Designing a minibinder against a Sphingomonas MoaD/ThiS family protein

The most distinctive residue of this site is a phenylalanine on the target's last strand, just before a tail of prolines, valine, serine and glycines. Its aromatic ring lies among other nonpolar side chains, with arginines and acidic residues around them. The target is a MoaD/ThiS family protein from Sphingomonas, and the binder is an 89-residue miniprotein. All structures and binding outcomes here are computed, and none is measured.

Target sequence: MERVTSAFEYEGLQMNVRFYGRLADLLGEQMKLDMADCSIGQLRAAIADRHPLARAEILSQRVRACVHDVIAGEDHLVGAGGTVEFFPPVSGG

Starting binder: NAYIIRVRDPKKGEVTVFRVQAGSSDAPPEYAELVRKAQAAIRFLRMAKEAGEEEDVESARGFVRLAAREFAEEEGVEIELEEVEEAPQ

Backbone model:
């Protein structure tokens, strides 16, 4: 029997997403998603599909995605159990 | 990358001063939510500086101010912020 990856272990790990600023106003401060490994771009699309009122905000490239202490590009991969933080621009002091 | 945060509670006449860094803070427990949000913003500030992205640096500073404003409004306190360098002690 080849190696068996338990589906319940995968389903027990969720992607954790945190939102700041106006994204938090639209989406809440935290969101857990049952998603397989995906790029940041795919993650934005999934959030937009689930939350149409936030679509323009979450798809904006001025909103930065941060993963493992780096600002992540659109092709950066994030897996189940990972944490992604989205920071929209904050203008003015 | 760190902040000195001063909290004035006009109801109690108290001033509390504490330091927040990305991975540590000497804040009393009642400030945990402010510290959590400030620490996230400080991590973003460090990332932005390392990437050389000045727009993101200013945005990260804005997030520290936003976290402080939200806390101040919720708790009825006044908050002052001072950005300082996170230097080895």
């Amino acid at each position: 029997m080849e190696r068996v990856t338990s589906a319940f272990e995968y389903e027990g790990l969720q992607m954790n997403v945190r939102f700041y600023g106006r994204l938090a106003d639209l989406l809440g401060e935290q969101m857990k998603l049952d998603m397989a490994d995906c790029s940041i771009g795919q993650l934005r699309a999934a959030i937009a599909d689930r939350h149409p009122l936030a679509r323009a905000e979450i798809l904006s490239q001025r909103v930065r995605a941060c993963v493992h202490d780096v600002i992540a590009g659109e092709d950066h991969l994030v897996g189940a159990g990972g944490t992604v933080e989205f920071f929209p621009p904050v203008s003015g002091g | 990358n760190a902040y000195i945060i001063r909290v004035r509670d006009p109801k109690k006449g108290e001033v509390t001063v504490f330091r927040v860094q990305a991975g540590s803070s000497d804040a009393p427990p009642e400030y945990a939510e402010l510290v959590r949000k400030a620490q996230a913003a400080i991590r973003f500030l460090r990332m932005a500086k390392e990437a050389g992205e000045e727009e993101d640096v200013e945005s990260a500073r804005g997030f520290v101010r936003l976290a402080a404003r939200e806390f101040a409004e919720e708790e009825g306190v006044e908050i002052e912020l001072e950005e300082v360098e996170e230097a080895p002690q």

That phenylalanine is target F87, and the binder faces it with two helices. Helix 1 supplies A40, F44 and M47, along with R36, K37 and R43, which pair with target acids. Helix 2 supplies D56, S59 and F63. Every edit is in the binder, and each variant is compared with the reference, the best design so far. Edits carry forward only when a variant becomes the reference.

F44W is predicted to be very damaging. In helix 1, binder F44 nestles against target R64, C66, I71 and F87, whereas the tryptophan variant has no reliable bound arrangement. The larger indole probably does not fit a space that suits a phenyl ring.

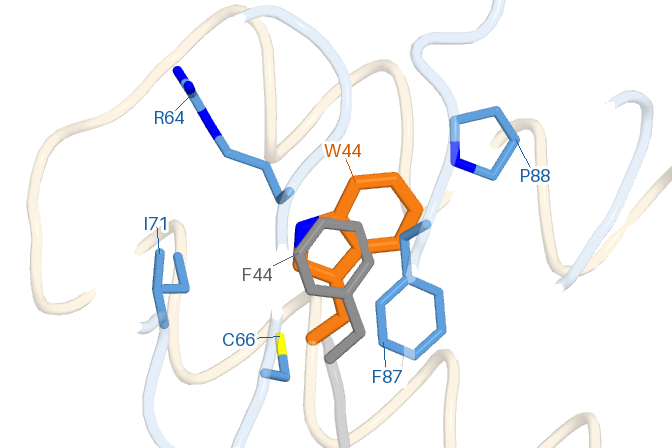
F44W beside target R64, C66, I71 and F87, with the old side chain gray, the new one orange and target residues blue. Only one of the repeated predictions is pictured each time, with dashes for its possible hydrogen bonds; the description keeps to bonds found in a majority of the models.

With E55D, S59D and G62L together in helix 2, predicted affinity falls. Binder D59 keeps serine's hydrogen bond to the backbone of target V90 and adds contact with P89 and V90. L62 also leans on V90, which glycine only grazed, while D55 gives up a faint contact with target R64. The added packing does not explain the loss, though a charge beside nonpolar residues may be costly.

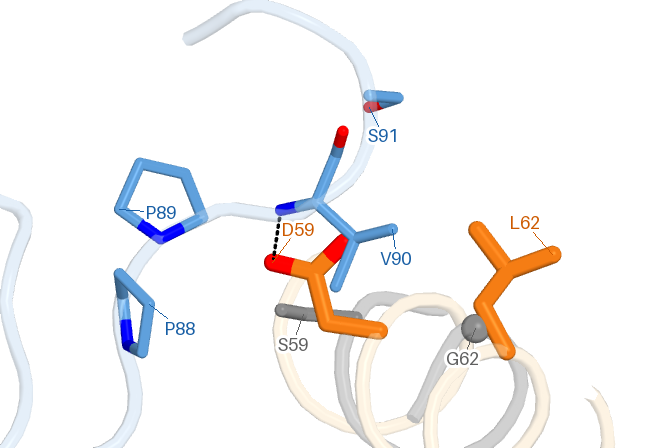
S59D and G62L near target P88, P89, V90 and S91.

Pairing M47T with E58H ranks far lower. Binder M47 reaches from helix 1 across target C66, D69, V70 and I71, while E58 in helix 2 has no lasting contact. The variant cannot be placed with confidence, and the methionine is the likelier cause, since it has contacts to lose.

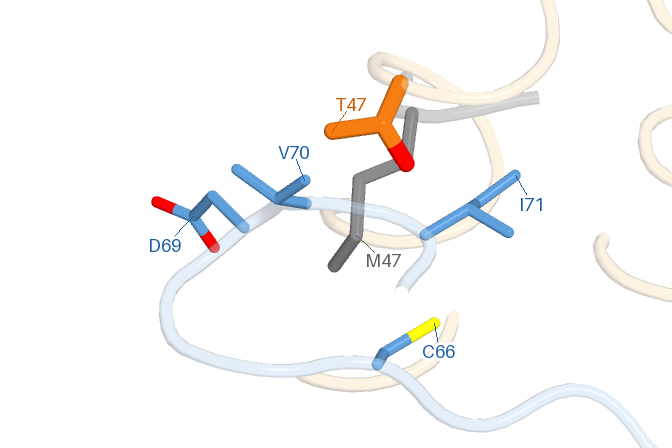
M47T with target C66, D69, V70 and I71.

M47T alone is also predicted to be very harmful. Again no dependable complex emerges, so this edit is enough without E58H. Threonine is short, polar and branched near the backbone, and presumably cannot cover the target surface from C66 to I71 as flexible methionine does.

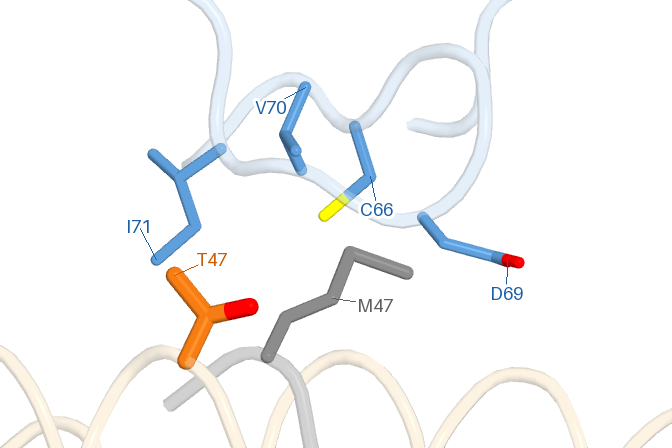
The single edit M47T against target C66, D69, V70 and I71.

E33Q, D56E and R65E together give a large predicted loss. The first should relieve repulsion from target E29. The second lengthens an aspartate that touches target I71 and forms a salt bridge with R64, and the third reverses a charge near target G92 and G93. With the binding geometry now uncertain, the cause cannot be singled out.

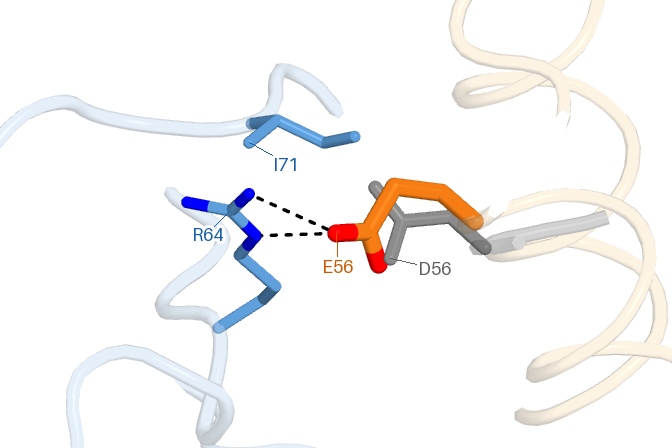
D56E next to target R64 and I71.

For F44R with G62R, predicted affinity falls sharply. No trustworthy pose remains. Arginine at binder position 44 would put a positive charge into a largely nonpolar spot beside target R64, which seems unfavorable, but the bulk added at position 62, near target V90, could contribute too.

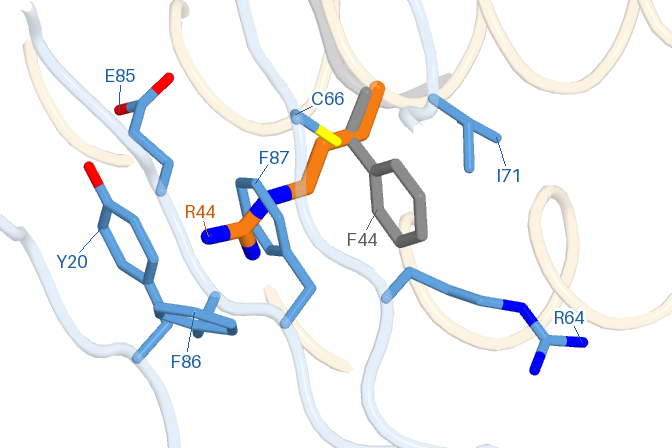
F44R, laid onto the earlier design's pose, among target Y20, R64, C66, I71 and F87.

The combination E33T, A40Y and F63V is predicted to be severely damaging. Besides removing the acid near target E29, it enlarges the alanine resting on target Y20 and shrinks the ring lying against Y20, F87, P88 and V90. The model finds no convincing placement, which could reflect crowding at one position, a gap at the other, or both.

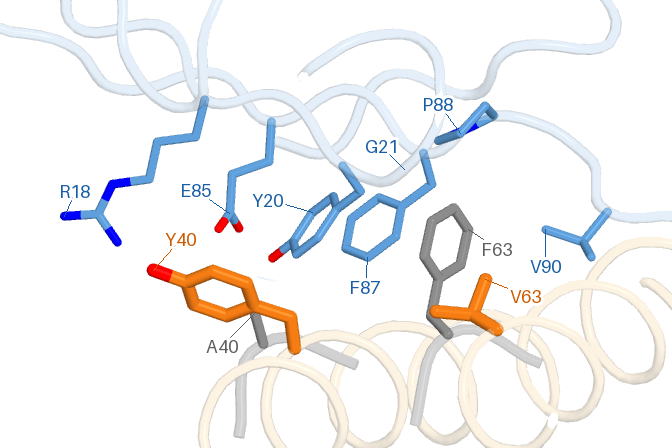
F63V and A40Y with target Y20, F87, P88 and V90.

A40V plus A48G ranks much lower. These helix 1 alanines sit against target Y20 and at the edge of I71, respectively, and the variant has no well-defined bound position. Both valine and glycine favor helices less than alanine does, so a weakened helix is one possible reason.

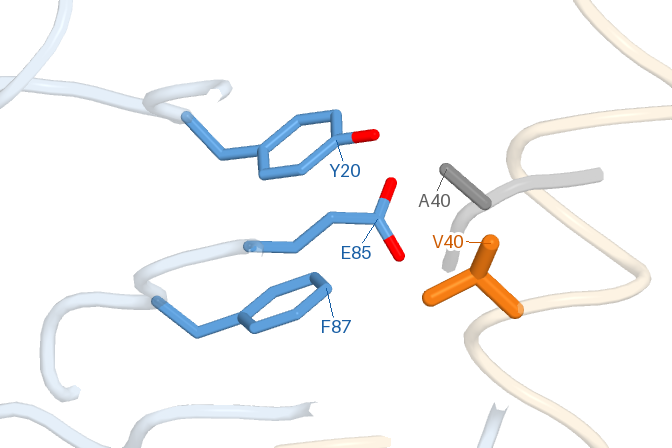
A40V near target Y20, E85 and F87.

D56L is predicted to be harmful. Leucine still touches target R64, but the aspartate's salt bridge and its contact with I71 are gone. Binder E53 pairs with R64 instead, apparently without making up the difference. This suggests that a charge partner at position 56 is worth more than a greasy side chain.

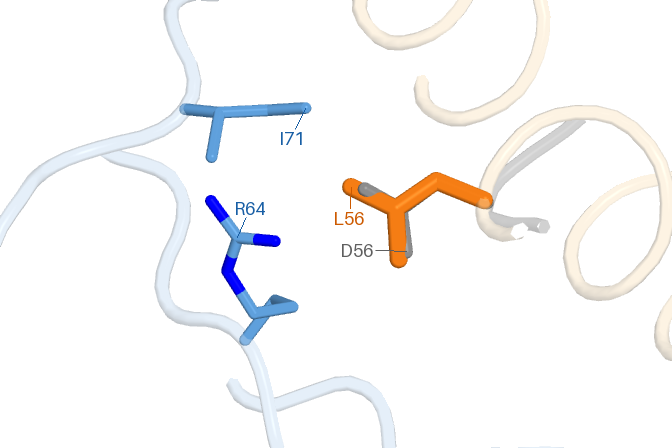
D56L beside target R64 and I71.

A41R brings a steep fall in predicted affinity. The original helix 1 alanine only brushes target F87, and with arginine the complex is no longer reliably modelled. A residue with little contact can still matter by being small, and there is probably no room here for a long, charged chain.

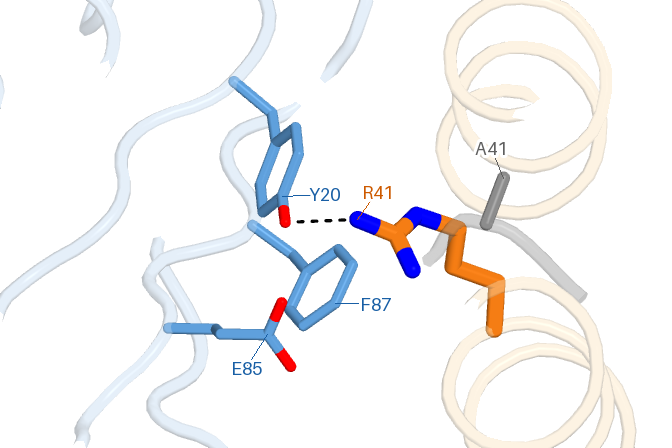
A41R with target Y20, E85 and F87.

D56W ranks far below the reference. Like leucine, tryptophan cannot form a salt bridge with target R64, but this time a credible pose is lost as well. The extra bulk beside R64 and I71 may account for the heavier penalty.

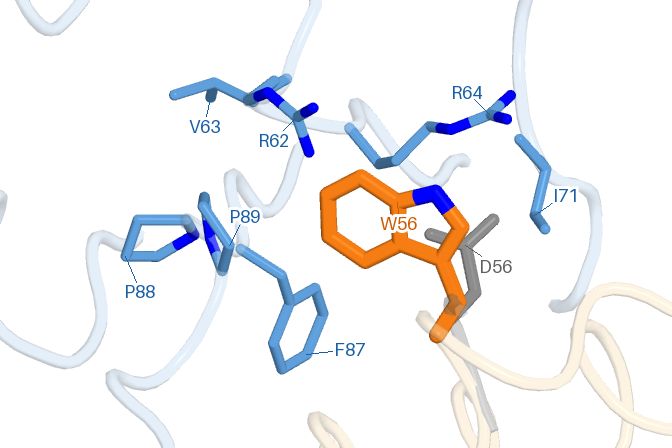
D56W among target R62, R64, I71, F87 and P89.

Combining D56E and S59H is predicted to be very harmful. Glutamate keeps the charge facing target R64 but extends it farther, while histidine replaces the small hydroxyl group at the backbone of target V90. The placement becomes unreliable. Both contacts may depend on short side chains, although the edits are not separated here.

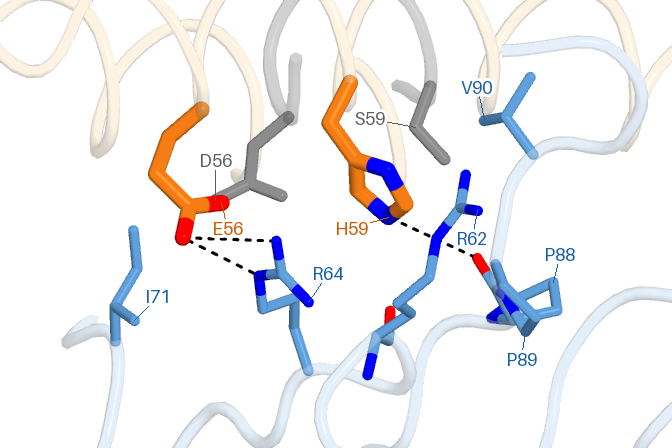
S59H and D56E near target R64, I71, P89 and V90.

Three leucines in helix 2, S59L, G62L and F63L, produce a large predicted loss. Leucine cannot supply serine's side-chain hydrogen bond to target V90, and the ring against Y20, F87 and P88 is removed too. No settled binding mode results, so simply making this face more aliphatic does not appear to suit the target's tail.

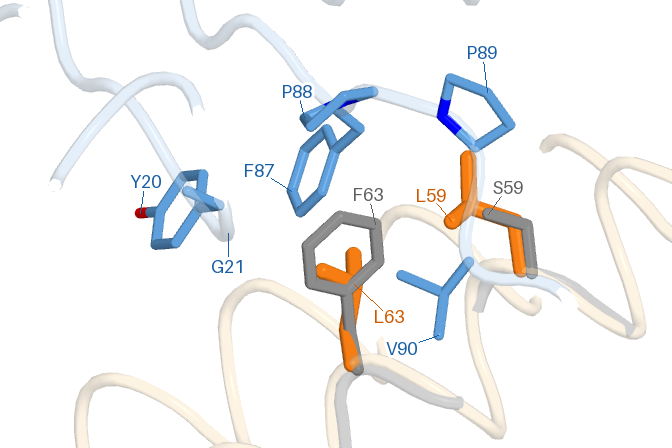
F63L and S59L, laid onto the earlier design's pose, with target Y20, F87, P88 and V90.

With R43H, F44S and E55M, the variant ranks far lower. Histidine is unlikely to keep arginine's salt bridge to target E85, serine would leave the space between C66, I71 and F87 mostly empty, and methionine removes an acid near R64. Any of these might contribute to the lack of a dependable pose.

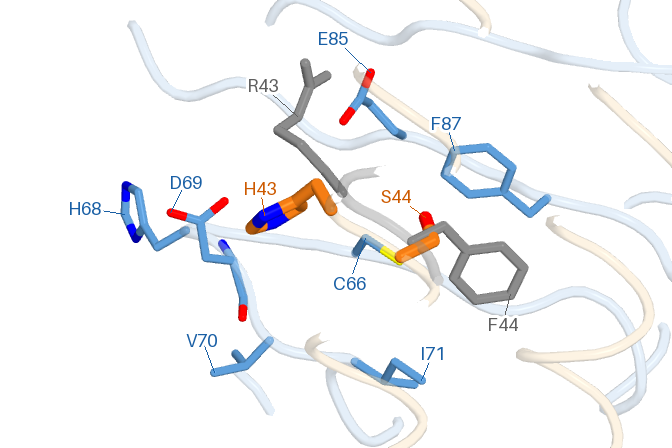
F44S and R43H, laid onto the earlier design's pose, near target C66, I71, E85 and F87.

F63M is predicted to be helpful. Methionine keeps the contacts with target F87 and V90 but gives up those with Y20 and P88. Elsewhere, binder R43 gains a salt bridge to target D69, and binder K37 loses its bridge to E29. Perhaps the flexible chain lets the helices settle more comfortably than the rigid ring does. This variant becomes the reference.

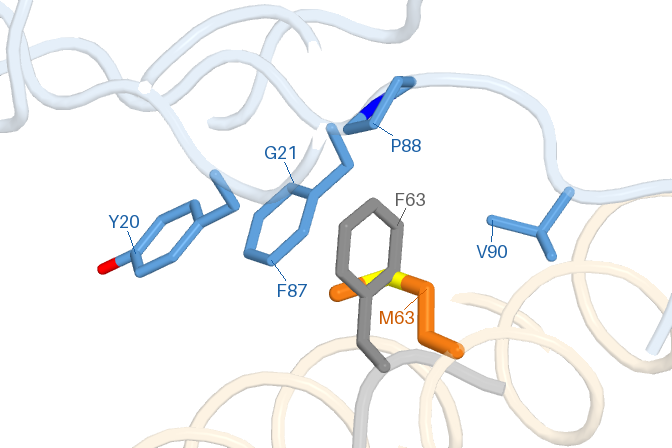
F63M with target Y20, F87, P88 and V90.

Adding F44L, A48G and S59P is predicted to be highly damaging. Leucine offers less surface to target R64, C66, I71 and F87, and proline removes a serine that now hydrogen bonds to the backbone of both P88 and V90. Glycine and proline may also disturb the helices. The complex is too uncertain to apportion blame.

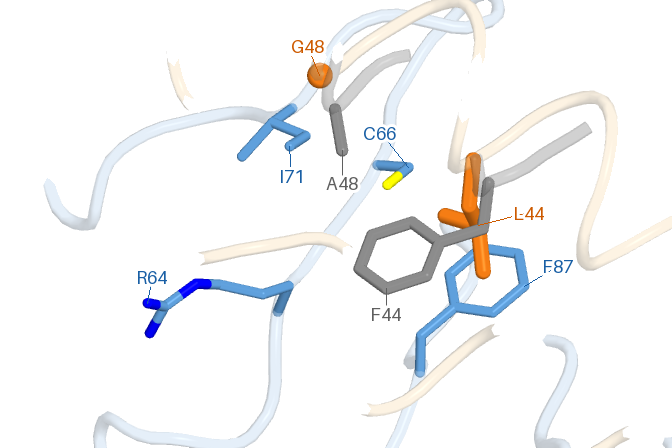
F44L and A48G, laid onto the earlier design's pose, beside target R64, C66, I71 and F87.

With Y3F and V84A, predicted affinity rises. These positions lie in binder strands 1 and 3, and neither has a persistent target contact before or after. The contacts therefore do not explain the gain, which might come through the binder's own fold. Both edits join F63M in the reference.

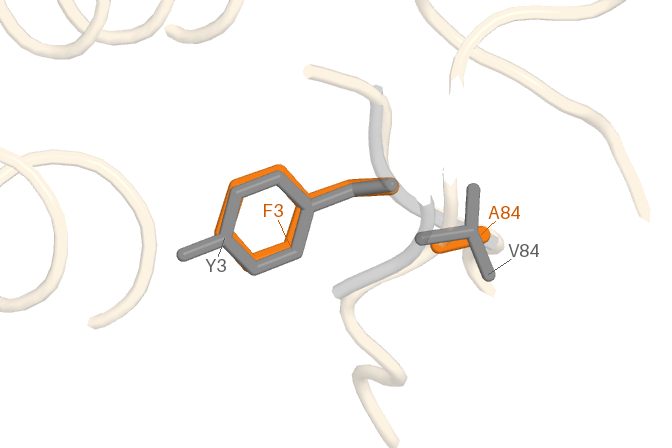
Y3F and V84A, with no target residue close enough to be drawn.

E55I together with R65G ranks much lower. In helix 2, binder E55 only skims target R64, and binder R65 only skims G92, yet the variant has no secure placement. Such light contacts hardly explain the loss, though removing charges or putting glycine in the helix could matter.

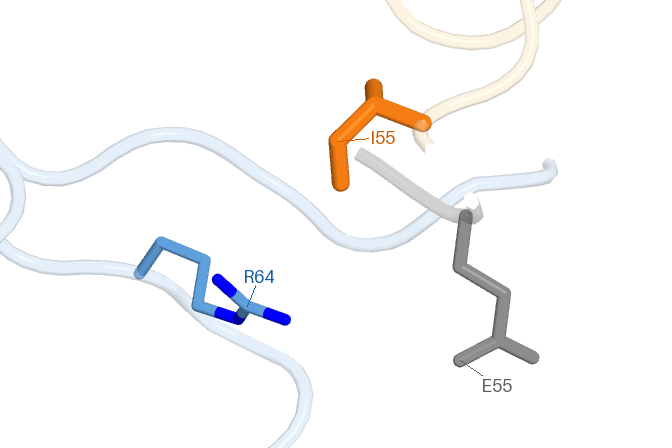
E55I near target R64.

S24G, Y31F and A40P together are predicted to be advantageous. The first two are in binder loops and make no regular contact with the target. Proline rests on target Y20 as alanine did, and binder M47 gains contact with target F87. Proline usually strains a helix, but its compact ring may suit the tyrosine or shift the helix usefully. No edit can be credited separately, and all three are kept.

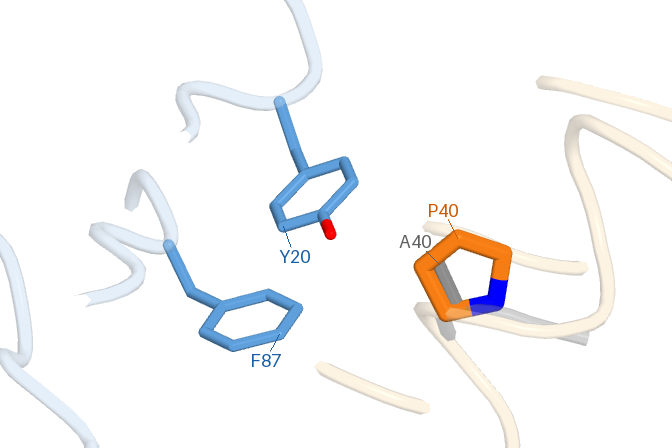
A40P beside target Y20 and F87.

That variant is the best design overall, carrying Y3F, S24G, Y31F, A40P, F63M and V84A. It ranks far higher than the start, and its predicted interface is confident.

Final binder: NAFIIRVRDPKKGEVTVFRVQAGGSDAPPEFAELVRKAQPAIRFLRMAKEAGEEEDVESARGMVRLAAREFAEEEGVEIELEEAEEAPQ

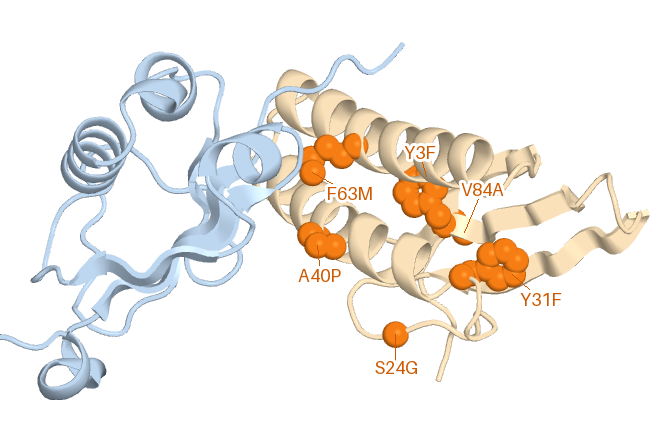
The final complex, with the target pale blue, the binder pale orange and side chains that differ from the start as orange spheres.

The predictions favor a nonpolar core around target F87, made of binder F44, M47 and M63. Position 44 does best with phenylalanine, which also meets target R64, C66 and I71. Position 47 prefers methionine to threonine for reaching C66, D69 and V70, and position 63 prefers methionine to phenylalanine against F87 and V90. Compact residues are favored nearby, with proline or alanine at 40 against target Y20 and alanine at 41.

Around this core, the predictions favor aspartate at binder position 56 for target R64, and serine at 59 for the backbone of P88 and V90. In the final model, binder R43 bridges to target D69 and E85 and hydrogen bonds to Y20, despite lying near the like charge of R18. Binder R36 pairs with target E29, and binder R65 bonds to the backbone of G92.

The clearest edits to avoid, each predicted to be harmful alone, are tryptophan at 44, threonine at 47, arginine at 41, and leucine or tryptophan at 56. Glycine substitutions in the helices and replacements for S59 appear only in losing combinations, so the case against them is less certain.